# Designing an antibody Fv against MazG

A tryptophan sits in a loop beside helices rich in glutamate and leucine. Together they form a site on the target, the nucleoside triphosphate pyrophosphohydrolase/pyrophosphatase MazG from Eubacteriales. All structures and binding effects described here are computed, not measured.

Target: MSPLSRSYKIQKRAAEVGFDWPDVEGAILKIKEELLEFTEEYDNNDADKMEAEFGDLLFALVNMARFLKINPDVALNRTINKFIDRFEYIENNSTKDLKHMTLTEMDELWEKSKFQ

Starting design: VH: QVQLVQSGAEVKKPGASVKVSCKASGYRSTPGEIHWVRQAPGQGLEWMGTILFILGETNYAQKFQGRVSMTRDTSTSTVYMELSSLRYEDTAVYYCARFRLVKPGYYSYESYGYLDYWGQGTLVTVSS VL: QSVLTQPASVSGSPGQSITISCTGTSSYDIGDDYISWYQQHPGKAPKLMIYEDSKRASGVSSRFSGSKSGNTASLTISGLQAEDEADYYCFSGAFGEDAVFGGGTKLTVL

This is the structural model for those sequences.
């Protein structure tokens, strides 16, 4: 079971016994809090604490998904597939080796890929 | 070591606007949530509002709603506070300060915090 | 007027202990808040002394302590010294919500 699905399932179990916010607004506020906490650990250059806060951020995003009945694995896979398709467009429509392209040149092909 | 460096003193006429900057500096310095606080001569500290740097989200004290605007520039790690329609009573030292969270229980609605670093202050004088 | 009430002034002699109070109202109870305390010398920015009701900020003397009971937070300074003469403010603020400072207390060392 993926970590996203495991998070969703454990949060649902907790909610069944009343360990939850009353609505999605609590989850949204928590996401903002975890972003702030991550930046605090980034400023401290503490790798272990940054990883912990990043995990907390991912967990908070899953909470929001759960309130909104979004499957977080499905949602992330949709973005992954979109990225792959657009990057393949860059590879297939480049006139030179990708390592010789500037970021600007690749960005132009990326934008064109949106209309395919 | 985080430092908050503010722009220099300003003299303004009634009805004008002032824009004060607050720049976070130091290794990997990120402003976080910045609070703006002012202090009129001989008076206490007065909270004006906040900006959450990473999202640009703001929250203003009701007293200043409609006259204050807080913005940020992500490329320079700088926040700005602009106060418009200045009056004589807006003469004050304006401080920026960085907010840090105190972490309560996971599903708590209220996450209290404190202001760990302060800018040096910017004197704004409103006079004819 | 602030919803956090502090005495306007307190005084003490060197070596004594003093306490500065910070009290909420009936409609603004601070019992579940986390209160912080700031020291301000003339012409200087405020400095964090106490956070989470009772934790000392880095580099702050153990002569400073904080507590909270019911709707009142307290800052206690023991072994009072001349450099403690300053203004002191309490603060309550939650992420994403309005914050407030107490009215401030001028400490005089006699």
């Amino acid at each position: 079971m993926s970590p996203l699905s495991r998070s969703y399932k454990i949060q649902k179990r907790a909610a069944e016994v009343g360990f939850d916010w009353p609505d999605v607004e609590g989850a949204i506020l928590k996401i903002k809090e975890e972003l702030l906490e991550f930046t605090e650990e980034y400023d401290n250059n503490d790798a272990d604490k940054m990883e912990a806060e990043f995990g907390d951020l991912l967990f908070a995003l899953v909470n929001m998904a759960r309130f909104l009945k979004i499957n977080p694995d499905v949602a992330l896979n949709r973005t992954i597939n979109k990225f792959i398709d657009r990057f393949e467009y860059i590879e297939n429509n480049s006139t030179k080796d990708l390592k010789h392209m500037t970021l600007t040149e690749m960005d132009e092909l990326w934008e064109k890929s949106k209309f395919q | 070591q985080v430092q908050l460096v503010q722009s220099g003193a300003e003299v303004k006429k009634p009805g004008a606007s002032v824009k004060v900057s607050c720049k976070a500096s130091g290794y990997r310095s990120t402003p976080g949530e910045i609070h703006w606080v002012r202090q009129a001569p001989g008076q206490g500290l007065e909270w004006m509002g906040t900006i959450l740097f990473i999202l640009g989200e703001t929250n203003y004290a009701q007293k200043f709603q409609g006259r204050v605007s807080m913005t940020r520039d992500t490329s320079t790690s700088t926040v700005y506070m602009e106060l418009s329609s200045l009056r004589y009573e807006d003469t004050a030292v304006y401080y920026c300060a960085r907010f840090r969270l105190v972490k309560p229980g996971y599903y708590s609605y209220e996450s209290y915090g404190y202001l760990d670093y302060w800018g040096q202050g910017t004197l704004v004088t409103v006079s004819s | 007027q602030s919803v956090l009430t502090q005495p306007a002034s307190v005084s003490g002699s060197p070596g004594q202990s003093i306490t500065i109070s910070c009290t909420g109202t009936s409609s603004y109870d601070i019992g579940d808040d986390y209160i912080s305390w700031y020291q301000q010398h003339p012409g200087k920015a405020p400095k964090l002394m106490i956070y989470e009701d009772s934790k000392r900020a880095s580099g702050v003397s153990s002569r400073f302590s904080g507590s909270k009971s019911g709707n009142t937070a307290s800052l206690t300074i023991s072994g009072l010294q001349a450099e403690d003469e300053a203004d002191y403010y309490c603060f309550s603020g939650a992420f994403g919500e309005d914050a407030v400072f107490g009215g401030g207390t001028k400490l005089t060392v006699l």

Binder residues carry H: for the heavy chain or L: for the light chain, and target residues have no prefix. Numbering runs sequentially along each chain rather than by an antibody scheme. Each trial mutates the best design so far, the incumbent, and is compared with it. Mutations carry forward only when predicted binding improves.

## The heavy-chain loops

Q: The starting design has no reliable pose from which to read contacts. What does H:E57->G/H:R100->F, in CDR-H2 and CDR-H3, do in trial 1?

A: Predicted binding is reduced. Two charges are gone, but this variant cannot be placed reliably either, so the cause is unknown.

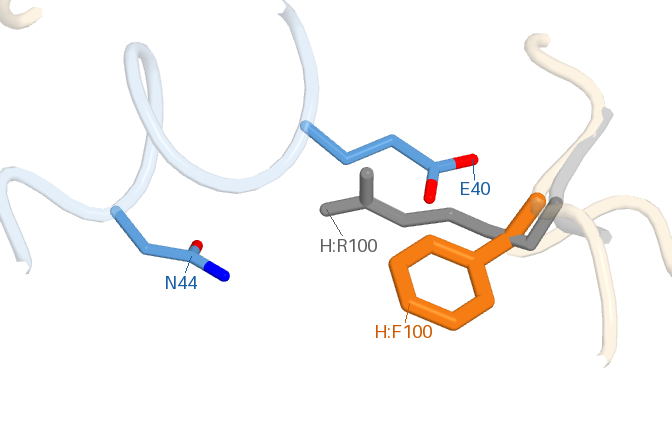
H:R100->F is shown near E40 and N44, with the old side chain gray, the new one orange and target residues blue. In every panel, a dashed line is a polar contact in that particular model; only those that persist from model to model count as bonds in the text.

Q: Trial 2 makes H:G32->R/H:L55->A in CDR-H1 and CDR-H2, again with no known contacts. What follows?

A: The pair is expected to reduce affinity. The pose remains uncertain and offers no explanation.

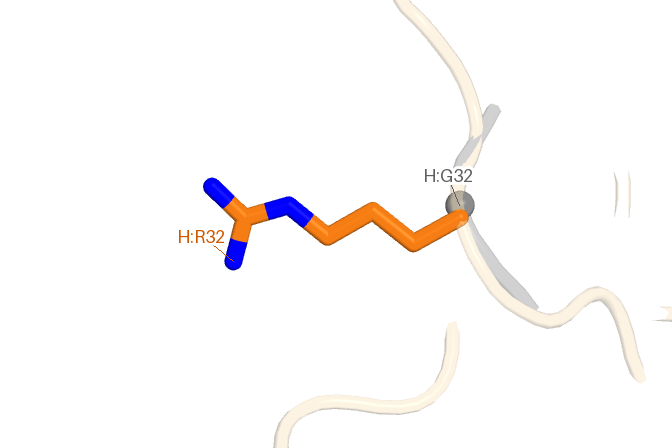
H:G32->R is shown with the old binder laid onto the new pose and no target residue close enough to draw.

Q: Still working from the starting design, what does trial 3 yield with H:Y27->N/H:T30->F in CDR-H1?

A: Predicted binding is improved, and this becomes the incumbent. A pose emerges in which H:F30 rests against T39 and Y42, while H:N27 makes no lasting contact. The ring plausibly anchors the loop on the helix, though the two mutations are not tested separately.

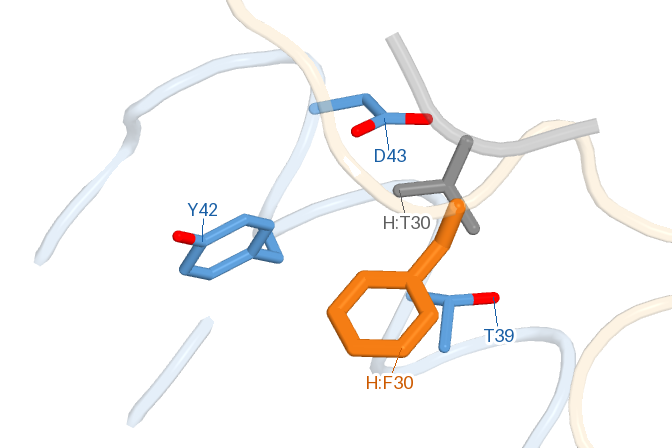
H:T30->F is shown with T39, Y42 and D43.

Q: H:F30 lies against T39 and Y42, and H:E33 grazes L36. How does H:F30->T/H:E33->F fare in trial 4?

A: Predicted binding is greatly reduced, and the pose becomes uncertain. A ring at H:33 apparently cannot replace the one at H:30, and may do harm of its own.

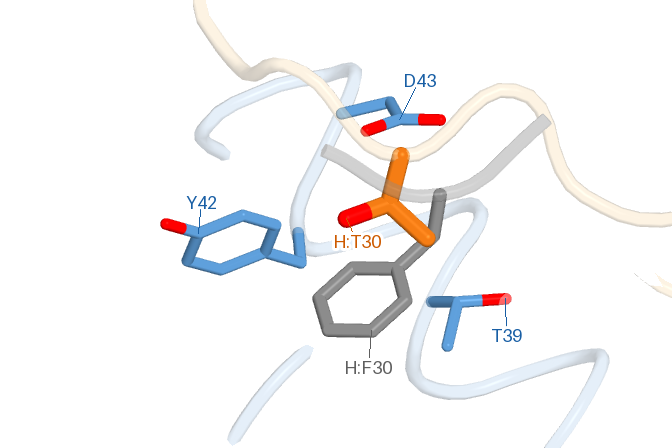
H:F30->T is shown with T39, Y42 and D43.

## CDR-L3 and the tip of CDR-H3

Q: Trial 5 makes H:S108->D/L:F95->I. The serine brushes W21, and the phenylalanine sits against L29, K32, E33 and L36. What happens?

A: Expected affinity falls sharply, and no dependable pose remains. Isoleucine may cover the helix less well than a flat ring, or the acidic target may repel the aspartate.

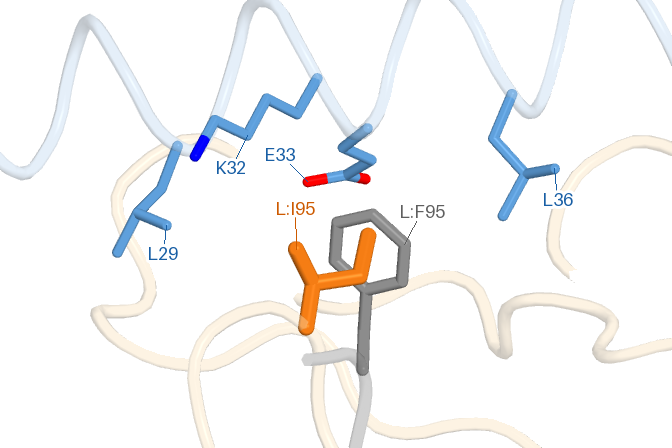
L:F95->I is shown with L29, K32, E33 and L36.

Q: H:R100 forms a salt bridge with E40, and L:F95 covers that same helical patch. What does H:R100->I/L:F95->Y do in trial 6?

A: It is expected to reduce affinity greatly, and the binder can no longer be placed reliably. Losing the salt bridge and burying a hydroxyl are both possible causes.

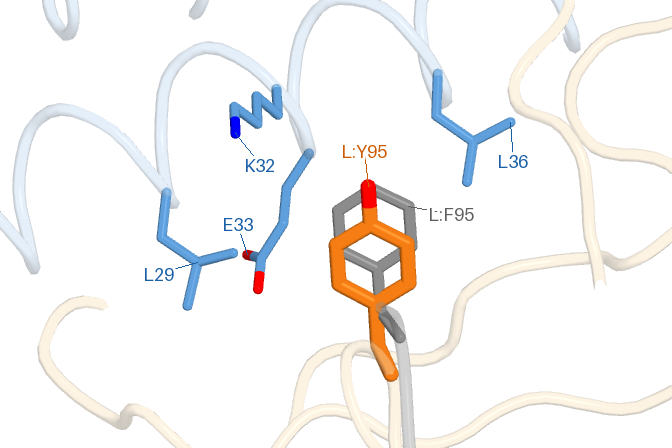
L:F95->Y is shown with L29, K32, E33 and L36.

Q: H:Y106 touches W21, K30 and F59, while H:Y107 lies along F19, D20 and W21. What comes of H:Y106->I/H:Y107->F in trial 7?

A: Predicted binding is reduced, with no trustworthy pose. The loop may need the ring at H:106, the hydroxyl at H:107, or both.

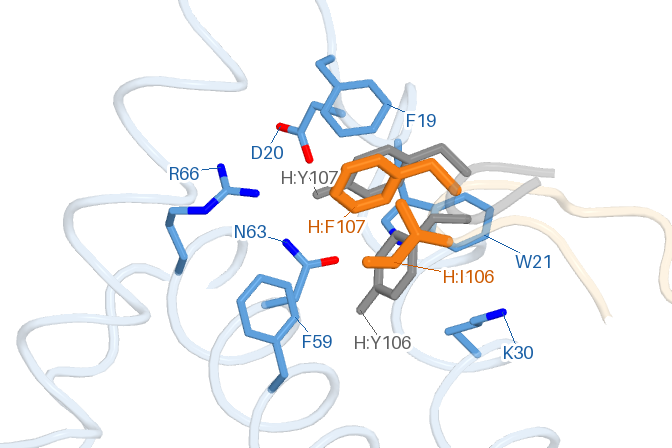
H:Y106->I/H:Y107->F is shown with F19, D20, W21, K30, F59, N63 and R66.

Q: Trial 8 makes H:P104->S/H:Y106->W. The proline skims E33, and the tyrosine meets W21, K30 and F59. What is the effect?

A: The pair is expected to enhance affinity and is kept. H:S104 still only skims E33, but H:W106 spans K30, E34, D56, F59 and A60, suggesting that the larger ring better fills the space between helices. Elsewhere, H:E33 and H:L52 settle against L36, and the H:L101 backbone hydrogen-bonds to E40. Removing proline may also help by freeing the loop.

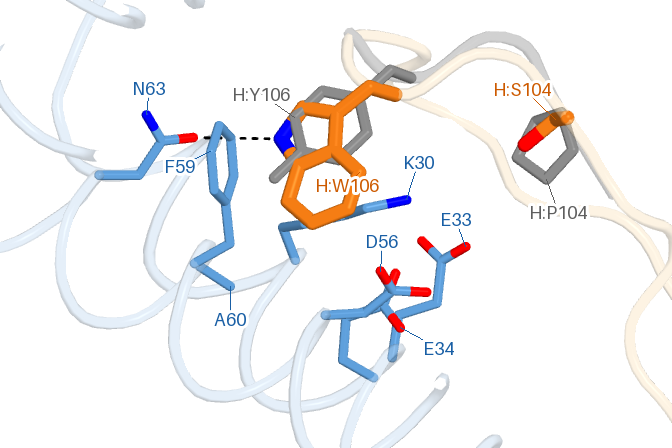
H:P104->S/H:Y106->W is shown with K30, E33, E34, D56, F59, A60 and N63.

## The helix around L36 and E40

Q: H:E33 now contacts L36, while L:A57 in CDR-L2 has no stable target contact. How does trial 9, H:E33->L/L:A57->P, turn out?

A: Predicted binding is improved, and both mutations carry forward. H:L33 touches L36, L:P57 makes no stable contact, and H:R28 stops resting on D43. Leucine is probably a better neighbour than glutamate for a hydrophobic spot on an acidic helix, though the proline may contribute indirectly.

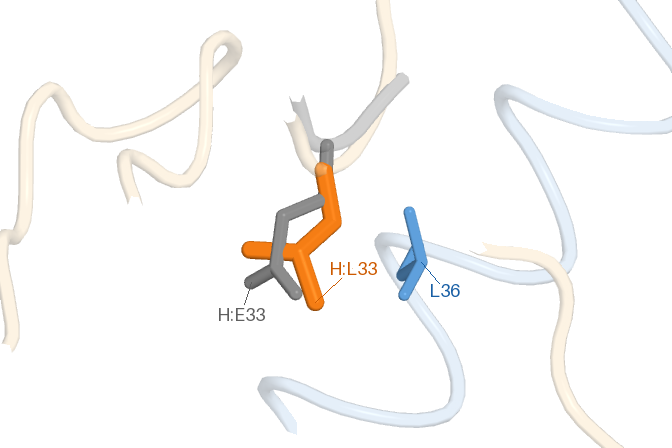
H:E33->L is shown with L36.

Q: H:R28 touches Y42 and hydrogen-bonds to N45. H:L101 contacts E33, L36 and E37, with a backbone hydrogen bond to E40. What does H:R28->Y/H:L101->I do in trial 10?

A: Predicted binding is essentially unchanged, so the incumbent stays. H:Y28 rests on D43, and H:I101 keeps only E33 and L36. H:L33 leaves L36, and H:R98 loses a salt bridge to D43. The contacts do not explain why these losses cost so little.

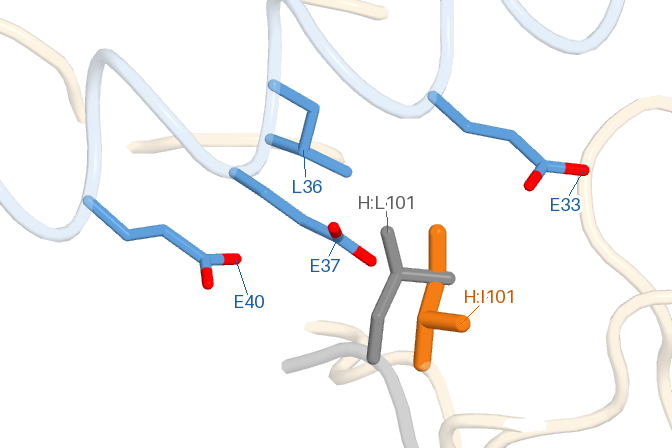
H:L101->I is shown with E33, L36, E37 and E40.

Q: H:F99 just reaches L36 and E40, and H:Y109 lies against W21, P22 and G26. What follows from H:F99->W/H:Y109->P in trial 11?

A: Predicted binding is improved, giving a new incumbent. H:W99 presses on L36 as H:L33 leaves it, and H:P109 has no lasting contact. H:R28 moves from Y42 and N45 to form salt bridges with E40 and D43. The larger ring, the new charge pairs or a stiffer loop may outweigh the lost tyrosine contacts.

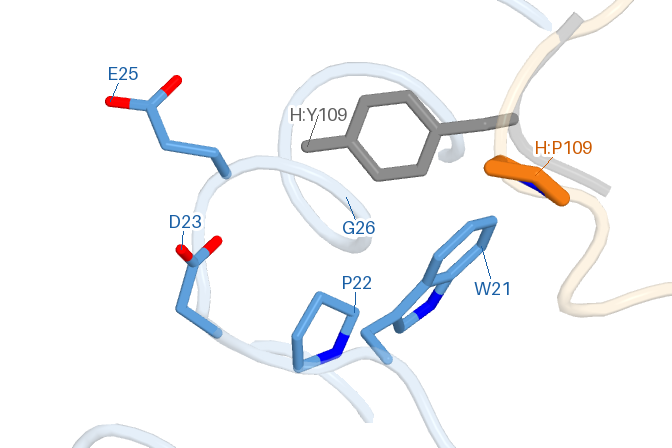
H:Y109->P is shown with W21, P22, D23, E25 and G26.

Q: Trial 12 makes H:L55->I/H:L101->Y. The first leucine contacts K32 and L35, and the second contacts E33 and E37. What results?

A: Predicted binding is greatly reduced. H:Y101 keeps both neighbours and adds a hydrogen bond to E33, but H:I55 merely grazes L35. The salt bridges from H:R28 to E40 and D43, and from H:R98 to E40, disappear, although H:R28 regains Y42 and N45 and H:L33 regains L36. Either new shape may nudge the binder out of register.

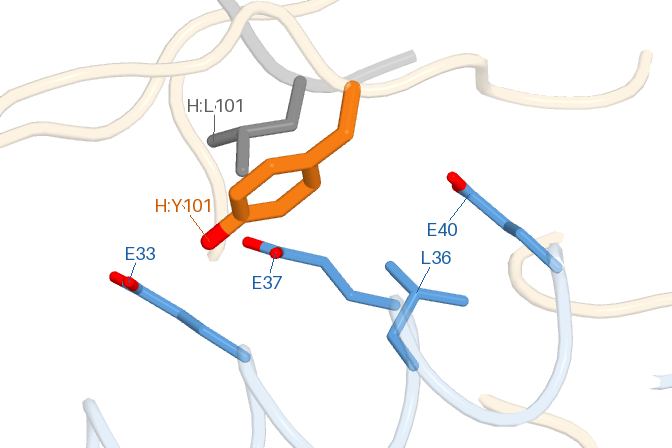
H:L101->Y is shown with E33, L36, E37 and E40.

Q: H:F30 covers T39, Y42 and D43, while H:W106 spans K30, E34, D56, F59 and A60. How does H:F30->T/H:W106->F fare in trial 13?

A: A large drop in affinity is expected. H:T30 keeps the backbone hydrogen bond to D43 and adds one from its side chain, but loses T39 and Y42. H:F106 reaches only F59, and H:R28 trades its salt bridges for Y42 and N45. Both smaller side chains probably leave useful surface uncovered.

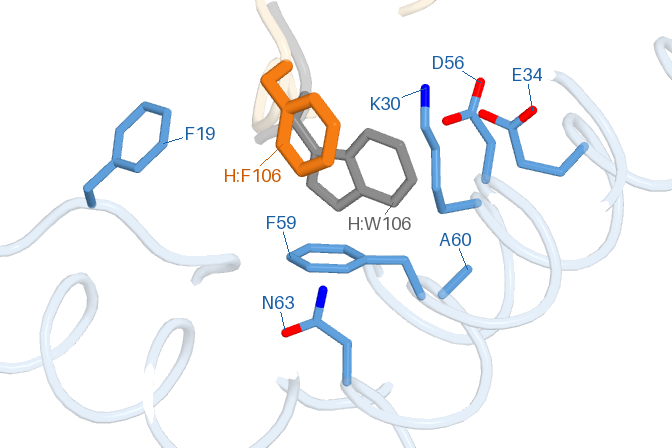
H:W106->F is shown with F19, K30, E34, D56, F59, A60 and N63.

Q: In CDR-H2, H:I54 touches L35 and T39, and H:L55 touches K32 and L35. What does trial 14 yield with H:I54->Y/H:L55->Y?

A: Predicted binding is sharply reduced. H:Y54 hydrogen-bonds to T39 but loses L35, and H:Y55 keeps only L35. H:R28 again gives up its salt bridges, though H:R98 gains one with D43. The tyrosines may be too bulky for this close fit.

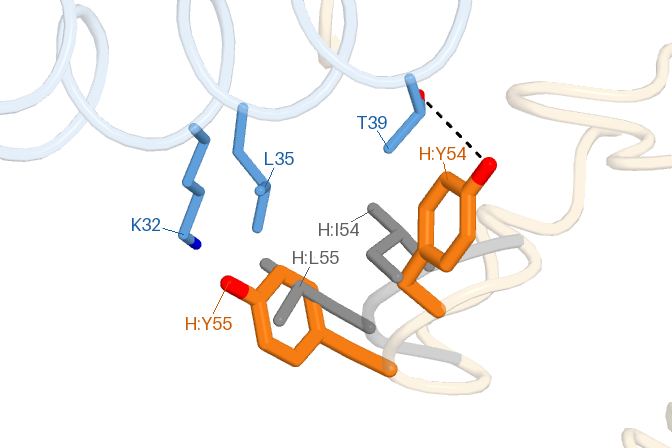
H:I54->Y/H:L55->Y is shown with K32, L35 and T39.

## The glutamate cluster and the aromatic flanks

Q: H:L101 lies against E33 and E37, and H:E110 has no stable target contact. What does H:L101->R/H:E110->K do in trial 15?

A: It is expected to enhance affinity, and the variant becomes the incumbent. H:R101 retains both contacts and forms salt bridges with E33, E34 and E37, which probably outweigh repulsion from nearby K30. H:K110 makes no stable contact, but its reversed charge may help at a distance.

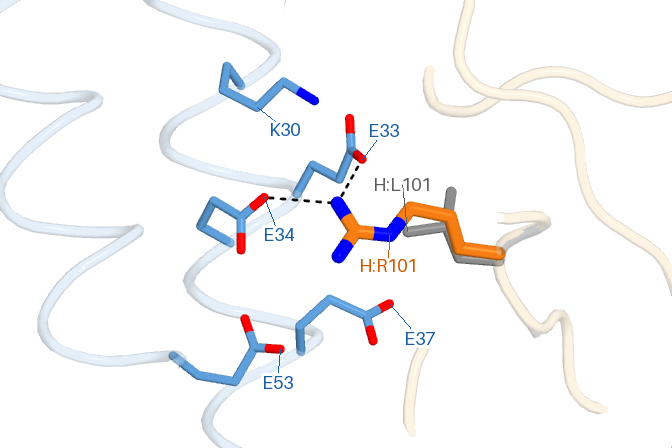
H:L101->R is shown with K30, E33, E34, E37 and E53.

Q: H:W106 now touches W21 as well as its earlier partners. H:Y107 lies on F19, D20 and W21 and hydrogen-bonds to N63. What comes of H:W106->F/H:Y107->K in trial 16?

A: Predicted binding is reduced. Neither new residue holds a contact, and H:R100 no longer rests against E40. H:R101 gains a salt bridge to E53, H:P109 meets W21 and H:L33 meets L36, but these apparently cannot replace the aromatic contacts.

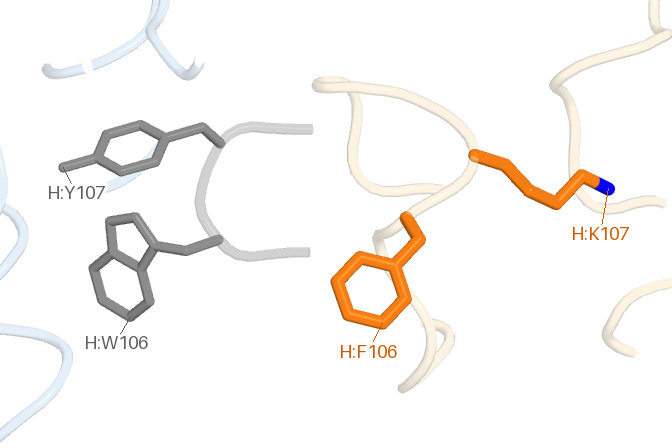
H:W106->F/H:Y107->K is shown with the old binder laid onto the new pose and no target residue close enough to draw.

Q: H:R28 pairs with E40 and D43, and H:F30 covers T39, Y42 and D43. How does trial 17, H:R28->F/H:F30->T, turn out?

A: The pair is expected to reduce affinity. H:F28 only brushes D43, H:T30 hydrogen-bonds to D43 without covering T39 or Y42, and H:R98 loses its salt bridge to E40. Lost charge pairing and lost packing may both contribute.

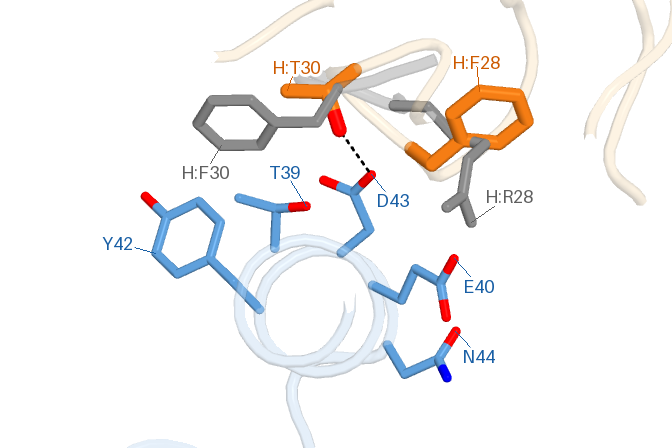
H:R28->F/H:F30->T is shown with T39, E40, Y42, D43 and N44.

## The whole interface

The best design is the incumbent from trial 15, with a confidently modelled interface and predicted binding greatly improved over the start. It carries the mutations of trials 3, 8, 9, 11 and 15.

Final design: VH: QVQLVQSGAEVKKPGASVKVSCKASGNRSFPGLIHWVRQAPGQGLEWMGTILFILGETNYAQKFQGRVSMTRDTSTSTVYMELSSLRYEDTAVYYCARWRRVKSGWYSPKSYGYLDYWGQGTLVTVSS VL: QSVLTQPASVSGSPGQSITISCTGTSSYDIGDDYISWYQQHPGKAPKLMIYEDSKRPSGVSSRFSGSKSGNTASLTISGLQAEDEADYYCFSGAFGEDAVFGGGTKLTVL

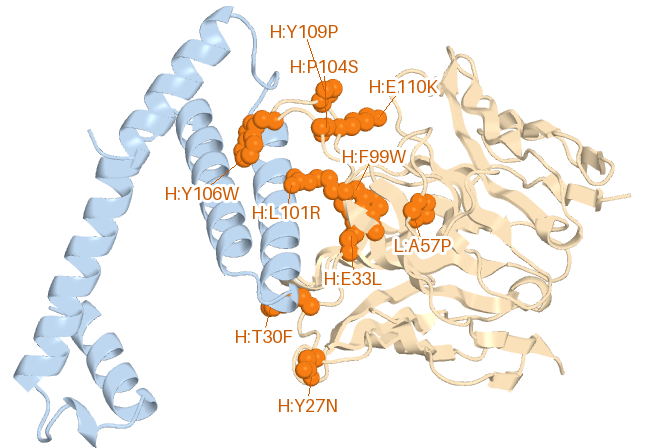
The final complex shows the target in pale blue and the binder in pale orange, with side chains that differ from the start as orange spheres.

The predictions favor aromatic anchors across the site: phenylalanine at H:30 against T39 and Y42, tryptophan at H:106 between W21, E34 and F59, tyrosine at H:107 on the W21 loop and N63, and phenylalanine at L:95 beside L29 and L36. Hydrophobic side chains suit the middle, with H:L52 and H:W99 on L36 and the aliphatic H:I54 and H:L55 on L35. Arginines at H:28, H:98, H:100 and H:101 complement the acidic stripe from E33 to D43, while H:E57 pairs with K32.

They disfavor shrinking the aromatic anchors, crowding CDR-H2 with tyrosines, and trading packing or salt bridges for an isolated hydrogen bond. Because every trial changes two residues together, each single-position preference remains an inference.